The target was a DUF402 domain-containing protein from Clostridia.

Target sequence: MKNTVIDFVQMTETVDKDGRKHEYLIDDMQVYESYLHYKRNYVNHPYHKSIEYHLFPEENIGVYVLTQYQNLNIDKAEIYKYYVDMVSVTKSSQKWTVKDLYLDFIIKCDGKHYVVDVDEFNDAIKSAEMNSEDISCALSGLDNILKGYYKSFDINEFINSLIKKYSMEESKIFNSMRRLNYGT

Starting minibinder sequence: MLKLNEETKVILAKRSKKGDIISLLIDENGEYYLYLKPASVKEPEDATSIKGDKETFEKIYEKIKSLS

Backbone model:
Amino acid sequence: MKNTVIDFVQMTETVDKDGRKHEYLIDDMQVYESYLHYKRNYVNHPYHKSIEYHLFPEENIGVYVLTQYQNLNIDKAEIYKYYVDMVSVTKSSQKWTVKDLYLDFIIKCDGKHYVVDVDEFNDAIKSAEMNSEDISCALSGLDNILKGYYKSFDINEFINSLIKKYSMEESKIFNSMRRLNYGT
Amino acid sequence: MLKLNEETKVILAKRSKKGDIISLLIDENGEYYLYLKPASVKEPEDATSIKGDKETFEKIYEKIKSLS
Repeated sequence: MKNTVIDFVQMTETVDKDGRKHEYLIDDMQVYESYLHYKRNYVNHPYHKSIEYHLFPEENIGVYVLTQYQNLNIDKAEIYKYYVDMVSVTKSSQKWTVKDLYLDFIIKCDGKHYVVDVDEFNDAIKSAEMNSEDISCALSGLDNILKGYYKSFDINEFINSLIKKYSMEESKIFNSMRRLNYGT
Repeated sequence: MLKLNEETKVILAKRSKKGDIISLLIDENGEYYLYLKPASVKEPEDATSIKGDKETFEKIYEKIKSLS
């Protein structure tokens, strides 16, 4: 079971996988009501230099955009470009906790795409490691990424459409604050 | 001044190469703060915050976004 805590005040991402915790420093982040974006370095990876992460709780997906070092002598079919987690997010004002729901969608640098870890997802169902809500969230996330990607086979177009949809919440925050100030 | 508590929302944050954190925050009353935490300051509650108006913070927000 993998759980991630993204702390907005400390600008850290703490990954807990099977009791082993790893903390990563975040360089840039924007936080909306239903969208989180960050950038950070990929620590100690032989060919991935940096990560740009787009988290959409209402879509049950987190999208890693992976940037590689230049001039690699590695087959593009071996290198991930986009890595999409199916997730469930618990929110607070200063941190989000991201539960990894096993299913993943991969787009490699050669352009081929895969749904992976379906066997691990099934094992987690059999072991009762996930409740019915977790299973529903994972399947919802998979449905959303497949429908979104297959519309045009352009994941950036899909990501940008979600950013547009959920970044409008900044305007909703302003409107909410204006309502709170009516009595002044 | 800013009381950093569980109802304080972070809107954006940027970490400099030196490890300094600059954040835009909003408290439970809808008041905006610029939060400055130098790398030498260990505890979040010891960091500096500056209260500002909406117009000023919109300008600051756009400026921080444009820095790389």

All structures, and every gain, loss or tie in binding, were computed rather than measured.

## Design 1

The binder's mutations were glutamate 6 to methionine, alanine 13 to isoleucine, lysine 14 to asparagine and glutamate 58 to aspartate. Glu6 had made a backbone hydrogen bond to target Ser93, Ala13 had packed against target Met11 and paired backbones with Met29, and Lys14 had formed a salt bridge with target Asp28. Glu58 had no stable contact.

Predicted binding fell far below that of the starting design, and no reliable complex emerged. Isoleucine may have been too bulky beside target Met11, though its effect was not isolated.

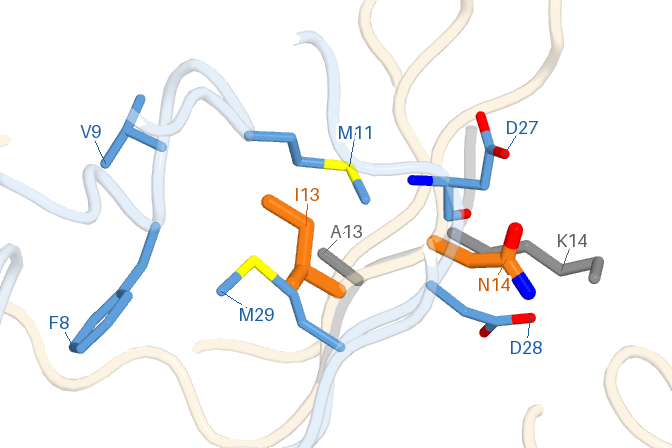
Alanine 13 to isoleucine and lysine 14 to asparagine near target Met11, Asp28 and Met29, with old side chains gray, new ones orange and target residues blue. Throughout, dashed lines are the polar contacts of just the one model drawn; the text counts only contacts that most of the models share.

## Design 2

The mutations were lysine 9 to methionine and valine 10 to leucine, both in the binder's first strand. Lys9 had grazed target Glu33 and Ser93, and Val10 had packed against target Phe8.

Predicted binding went down sharply, leaving the binder's placement uncertain. Leucine lacks the β-branching that suits valine to strands and may have fitted poorly, but losing the lysine could also have mattered.

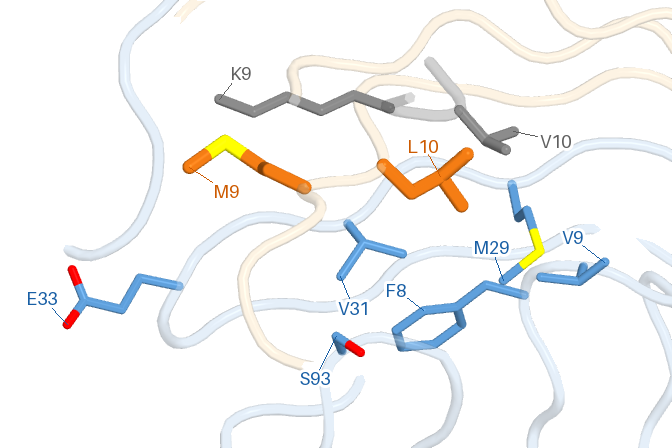
Valine 10 to leucine and lysine 9 to methionine near target Phe8, Glu33 and Ser93.

## Design 3

This design combined arginine 15 to asparagine, tyrosine 32 to isoleucine, proline 44 to isoleucine and tyrosine 61 to asparagine. Arg15 had hydrogen-bonded to the target backbone at Gln10, Met11 and Ile26, packed against Met11, Leu25 and Asp27, and paired backbones with Asp27. Tyr32 had brushed target Phe174, Pro44 had rested on target Val9, and Tyr61 had hydrogen-bonded to target Gln30.

The variant was predicted to be a much weaker binder, with no dependable bound structure. A likely contributor was asparagine being too short to reproduce arginine's network.

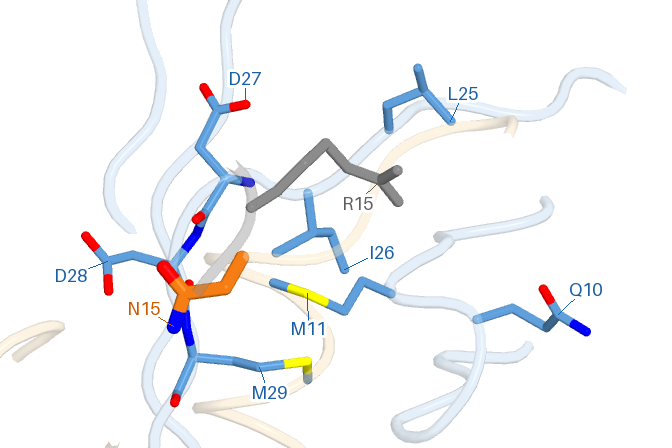
Arginine 15 to asparagine near target Gln10, Met11, Ile26 and Asp27.

## Design 4

The mutations were isoleucine 11 to leucine, in the first strand, and glutamate 58 to isoleucine, in the helix. Ile11 had paired backbones with target Val31, while Glu58 had no stable contact.

Predicted binding surpassed that of the starting design, making this the running best. Leu11 kept the backbone pairing and Ile58 gained no steady partner, so the contacts did not explain the improvement.

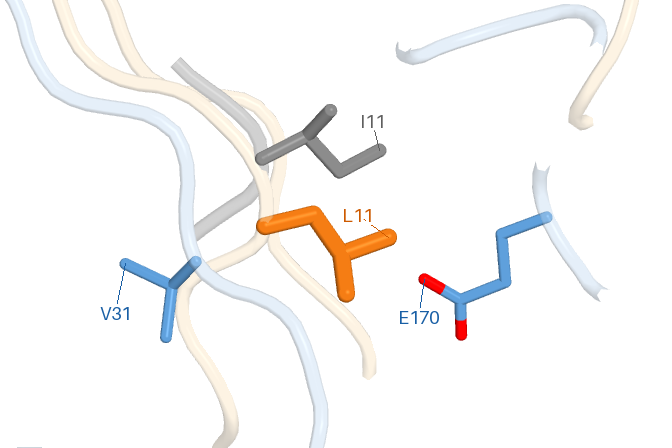
Isoleucine 11 to leucine near target Val31 and Glu170.

## Design 5

The mutations were glutamate 7 to aspartate and leucine 12 to methionine. Glu7, in a loop, had skimmed target Ser93, and Leu12 had packed against target Gln30.

Predicted binding stayed about level, and neither mutation was kept. Both new residues preserved those contacts, and binder Ala13 added packing against target Met29. The replacements were probably too similar in chemistry to matter.

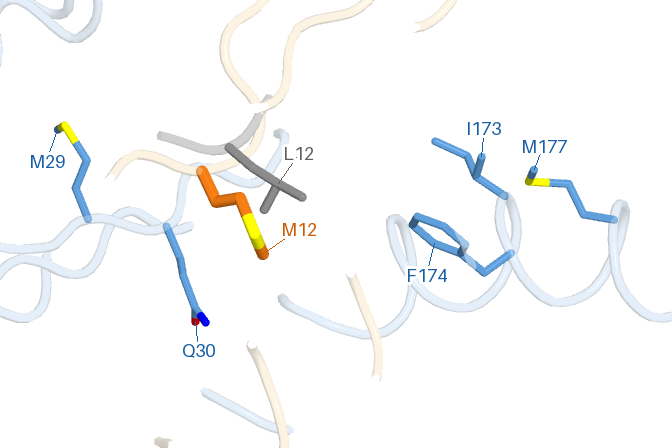
Leucine 12 to methionine near target Met29 and Gln30.

## Design 6

This design carried lysine 9 to proline, valine 10 to alanine, isoleucine 21 to asparagine and lysine 65 to glutamate. Lys9, Val10 and Ile21 had packed against target Ser93, Phe8 and Met11, respectively, and Lys65 had grazed target Gln30.

It was modelled as a far weaker binder than the running best and could not be placed reliably. Proline, which lacks a backbone NH, may have disrupted the strand, while alanine and asparagine offered less hydrophobic surface.

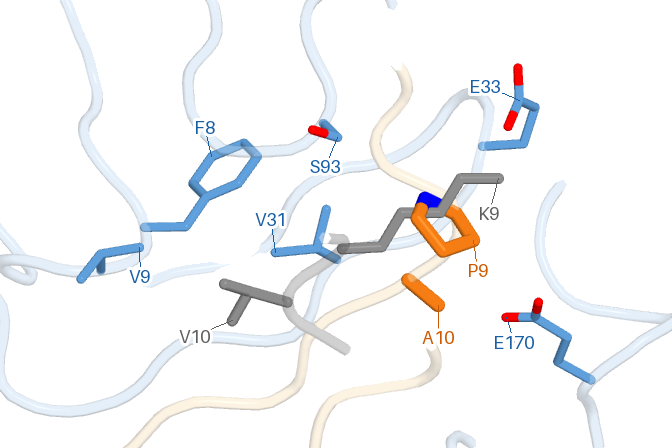
Valine 10 to alanine and lysine 9 to proline near target Phe8 and Ser93.

## Design 7

The mutations were leucine 12 to tyrosine, arginine 15 to tyrosine, proline 44 to serine and isoleucine 58 to tryptophan. Leu12 had lain against target Gln30 and Pro44 against target Val9. Arg15 had held its hydrogen-bond network, and Ile58 had no steady partner.

Computed binding trailed that of the running best by a wide margin, and the complex was ill defined. Tyrosine's lone hydroxyl probably could not replace arginine's several donors, although the other mutations may have contributed.

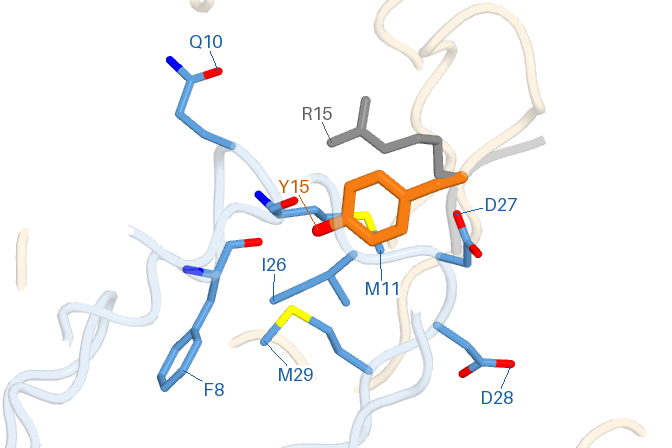
Arginine 15 to tyrosine near target Gln10, Met11 and Ile26.

## Design 8

This design combined lysine 9 to leucine, alanine 13 to glutamine, arginine 15 to tyrosine and lysine 54 to arginine. Lys9 had packed against target Ser93, and both Ala13 and Arg15 against target Met11, with Arg15 also bonding to the target backbone. Lys54 had no stable contact.

Predicted binding dropped steeply, without a trustworthy bound structure. Losing Arg15 and enlarging residue 13 were both plausible causes.

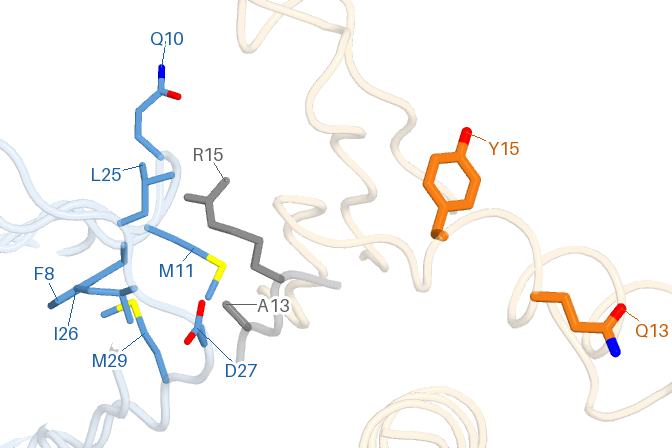
Arginine 15 to tyrosine and alanine 13 to glutamine near target Met11, Ile26 and Met29.

## Design 9

The mutations were glutamate 7 to glutamine and valine 10 to isoleucine. Glu7 had lightly touched target Ser93, and Val10 had packed against target Phe8.

The variant was predicted to be a weaker binder than the running best. Gln7 still brushed target Ser93, Ile10 reached both Phe8 and Val9 of the target, and binder Lys14 packed against target Asp28. However, binder Thr8 lost its backbone hydrogen bond to target Gln94, and like charges came close: binder Lys54 with target Arg178, and binder Glu62 with target Glu170. The larger isoleucine may have nudged the binder into a poorer position.

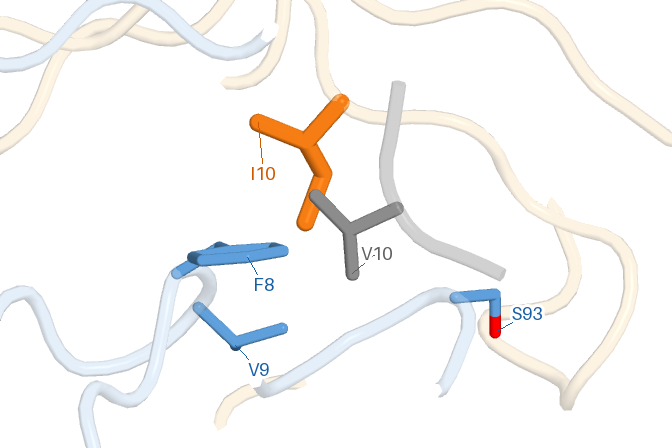
Valine 10 to isoleucine near target Phe8 and Val9.

## Design 10

The mutations were leucine 4 to tryptophan and alanine 13 to isoleucine. Leu4, in a loop, had packed against target Val9, and Ala13 against target Met11.

Modelled binding lagged far behind that of the running best, with no convincing complex. Every design with a larger residue 13 had fared this way, suggesting limited room there, though tryptophan's bulk may also have interfered.

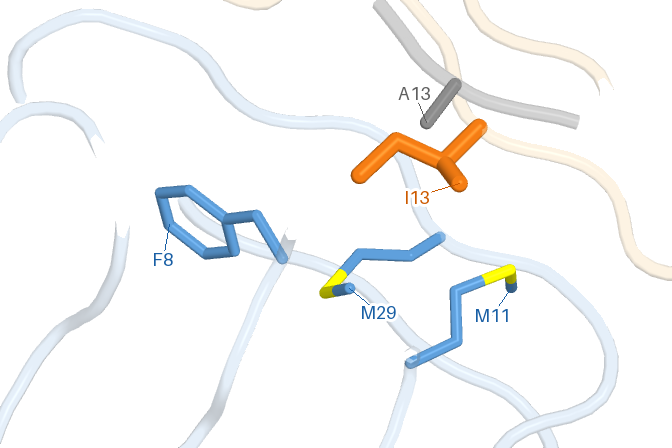
Alanine 13 to isoleucine near target Phe8, Met11 and Met29.

## Design 11

The mutations were glutamate 6 to serine and lysine 65 to alanine. Glu6 had made a backbone hydrogen bond to target Ser93, and Lys65, in the helix, had grazed target Gln30.

Predicted binding stayed put, as did the running best. Ser6 kept the hydrogen bond, presumably because it did not depend on the side chain. Ala65 lost a contact that had apparently contributed little.

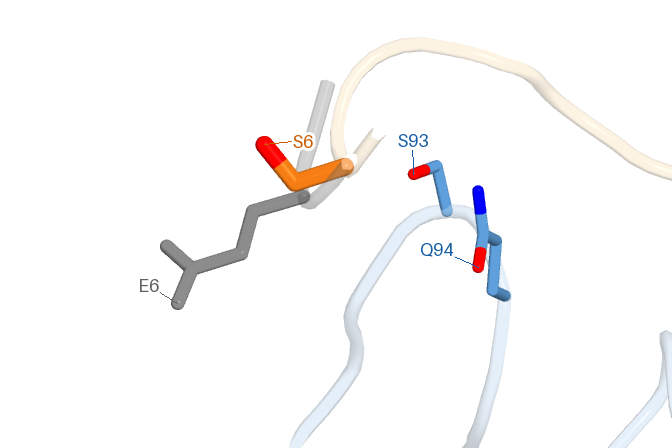
Glutamate 6 to serine near target Ser93 and Gln94.

## Design 12

The mutations were glutamate 6 to arginine and glutamate 62 to phenylalanine. Glu6 had hydrogen-bonded to target Ser93, while Glu62, in the helix, had no steady partner.

The variant was predicted to bind about as well as the running best and was not kept. Arg6 retained the backbone bond despite its reversed charge. Phe62 and binder Lys59 both packed against target Met177, but this added contact brought no evident net benefit.

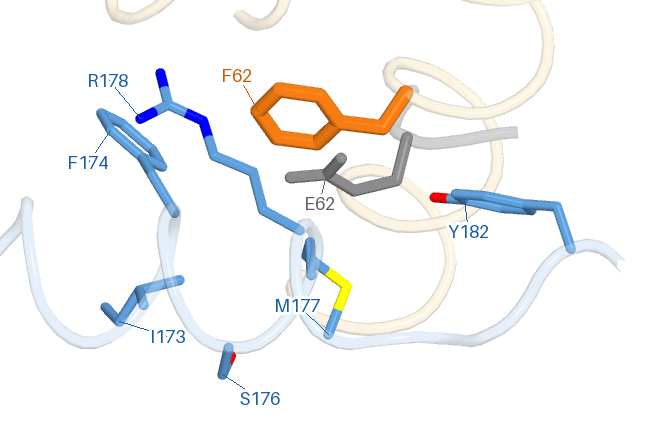
Glutamate 62 to phenylalanine near target Phe174 and Met177.

## Design 13

The mutations were leucine 12 to methionine and arginine 15 to lysine. Leu12 had packed against target Gln30, and Arg15 had bonded to the target backbone at Gln10, Met11 and Ile26.

Predicted binding fell far short of the running best, and the binder found no reliable position. Since Met12 had been tolerated in design 5, Lys15 was the likely cause. Lysine kept the charge but lacked the flat guanidinium group that lets arginine bridge several backbone carbonyls.

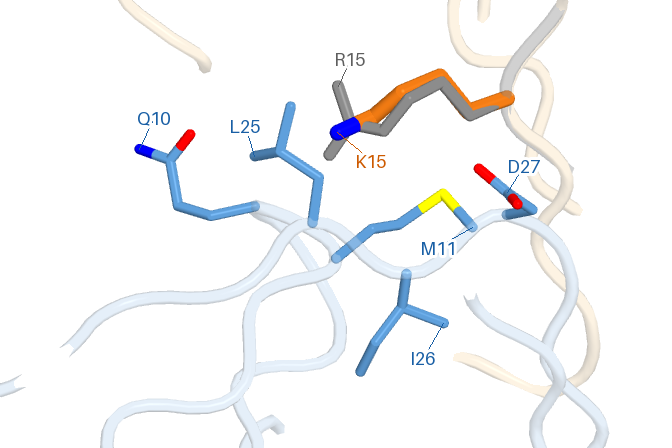
Arginine 15 to lysine near target Gln10, Met11 and Ile26.

## Design 14

This design carried leucine 12 to phenylalanine, tyrosine 61 to threonine, glutamate 62 to arginine and lysine 65 to arginine. Leu12 had packed against target Gln30, which Lys65 had brushed. Neither Tyr61 nor Glu62 had a stable contact in the running best.

Computed binding held roughly steady, so the running best stood. Phe12 only skimmed target Asp28, Met29 and Gln30, while Arg65 packed against Gln30 and hydrogen-bonded to it. Binder Ala13 gained packing against target Met29, and Thr61 and Arg62 had no steady partners. Gains and losses may have cancelled.

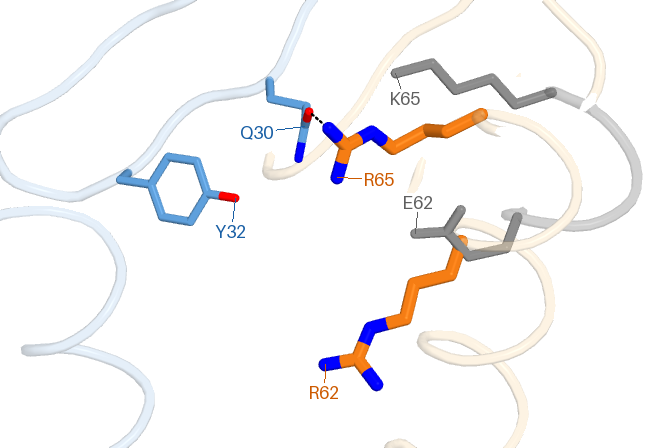
Lysine 65 to arginine and glutamate 62 to arginine near target Gln30 and Tyr32.

## Design 15

The mutations were asparagine 5 to aspartate and lysine 14 to tyrosine. Asn5 had made a backbone hydrogen bond to target Gln94. Lys14, no longer salt-bridged in the running best, had only grazed target Met11, Asp27 and Asp28.

The variant was predicted to be a stronger binder and became the running best. Asp5 kept the hydrogen bond, and Tyr14 lightly touched target Met11 and Asp27. These contacts offered no clear explanation, though tyrosine's preference for strands may have steadied the binder.

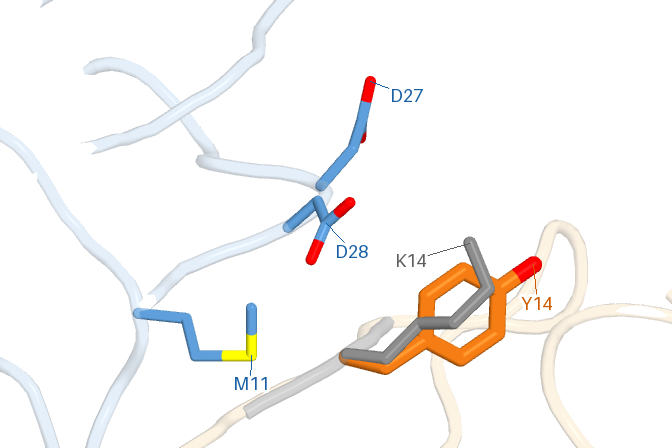
Lysine 14 to tyrosine near target Met11, Asp27 and Asp28.

## Design 16

The mutations were alanine 13 to glycine and leucine 24 to phenylalanine. Ala13 had packed against target Met11 and paired backbones with Met29. Leu24, in the second strand, had no stable target contact.

Predicted binding trailed that of the running best. Gly13 kept the pairing but lost the packing, Phe24 gained no steady partner, and binder Val10 picked up target Val9. Phenylalanine may have strained the binder's fold, but the two mutations were not separated.

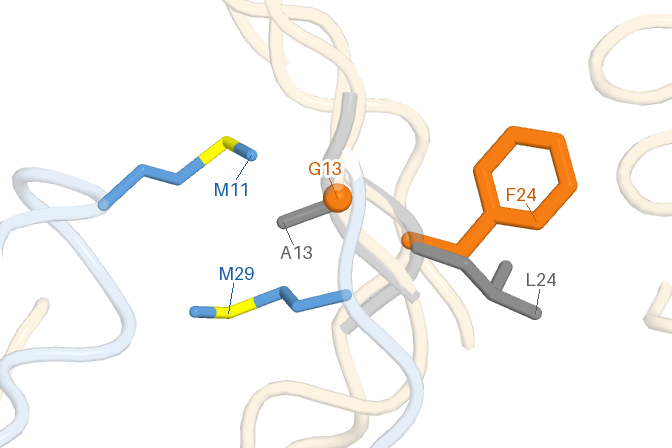
Alanine 13 to glycine and leucine 24 to phenylalanine near target Met11 and Met29.

## Design 17

This design combined aspartate 5 to asparagine, threonine 8 to isoleucine, alanine 13 to glycine and threonine 48 to lysine. Asp5 and Thr8 had made backbone hydrogen bonds to target Gln94, and Ala13 had contacted target Met11 and Met29. Thr48, in the fourth strand, had no steady partner.

Predicted binding went up, and this became the running best. Asn5 and Ile8 kept their bonds, and Lys48 made no stable contact. Gly13 again retained only its pairing with target Met29, and Val10 again reached target Val9. The contacts did not reveal which mutation helped, but glycine's compatibility with a gain cast more suspicion on Phe24 in design 16.

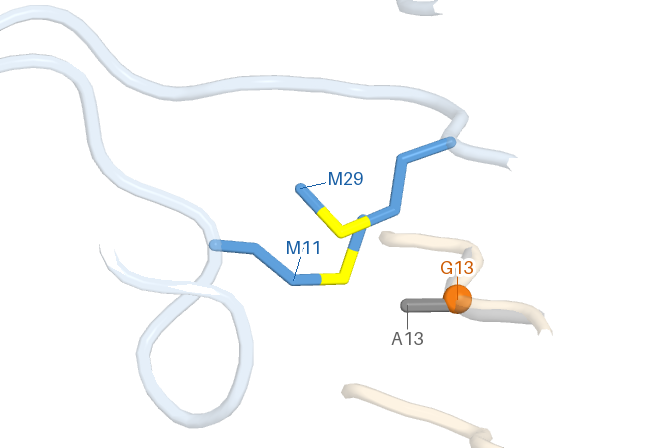
Alanine 13 to glycine near target Met11 and Met29.

## Design 18

The mutations were asparagine 29 to leucine and lysine 65 to methionine. Binder Asn29, in a loop, had brushed target Asn181, and Lys65 had by now formed a salt bridge with target Asp28.

The variant was modelled as a weaker binder than the running best. Leu29 lost its contact, and Met65 merely packed against target Asp28. Losing the charge pair was a plausible cause, since Lys65 had been dispensable in design 11, before that bridge existed.

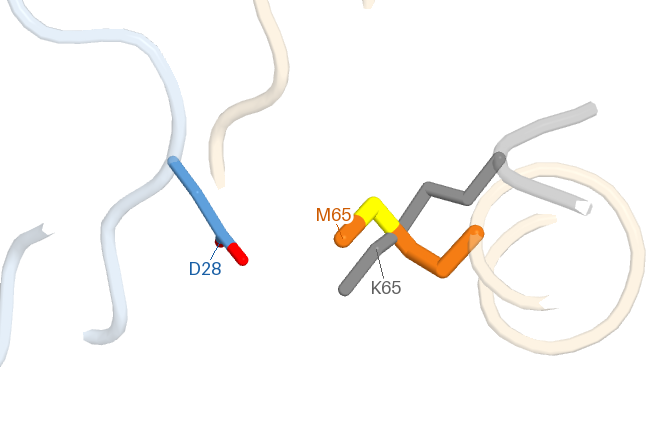
Lysine 65 to methionine near target Asp28.

## What the predictions favored

Design 17 was the best overall, with a confidently modelled interface and far better predicted binding than the start. It retained threonine 8 to isoleucine, isoleucine 11 to leucine, alanine 13 to glycine, lysine 14 to tyrosine, threonine 48 to lysine and glutamate 58 to isoleucine.

Final sequence: MLKLNEEIKVLLGYRSKKGDIISLLIDENGEYYLYLKPASVKEPEDAKSIKGDKETFIKIYEKIKSLS

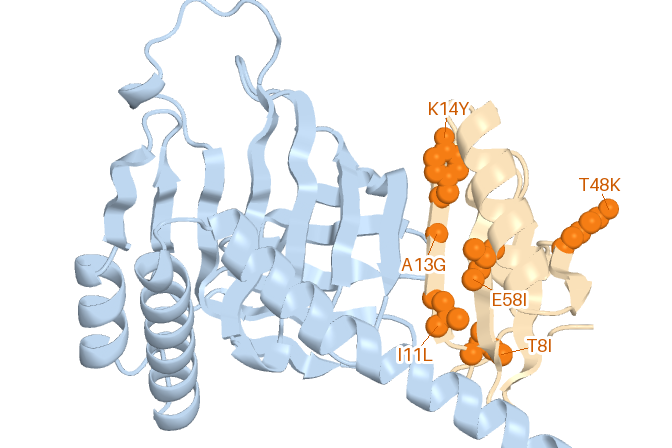
The final complex, with the target pale blue, the binder pale orange and side chains that differ from the start as orange spheres.

The predictions favored a binder strand that paired through residues 11, 13 and 15 with target Val31, Met29 and Asp27. Arginine at 15 had the clearest support, bonding to the target backbone at Gln10, Met11 and Ile26. Position 13 suited alanine or glycine, and position 10 suited valine against target Phe8 and Val9. Leucine or methionine at 12 covered target Gln30.

Around that strand, the best design packed Lys9, Ile21 and Pro44 against target Ser93, Met11 and Val9, respectively, and paired Lys65 with target Asp28. Loop residues 5, 6 and 8 made backbone hydrogen bonds to target Ser93 and Gln94 and accepted varied side chains.

Although the mutations always came in groups, the predictions argued against replacing Arg15, even with lysine, enlarging residue 13 beyond alanine, resizing Val10, putting proline in the pairing strand, or removing the charge at 65 once it had a partner.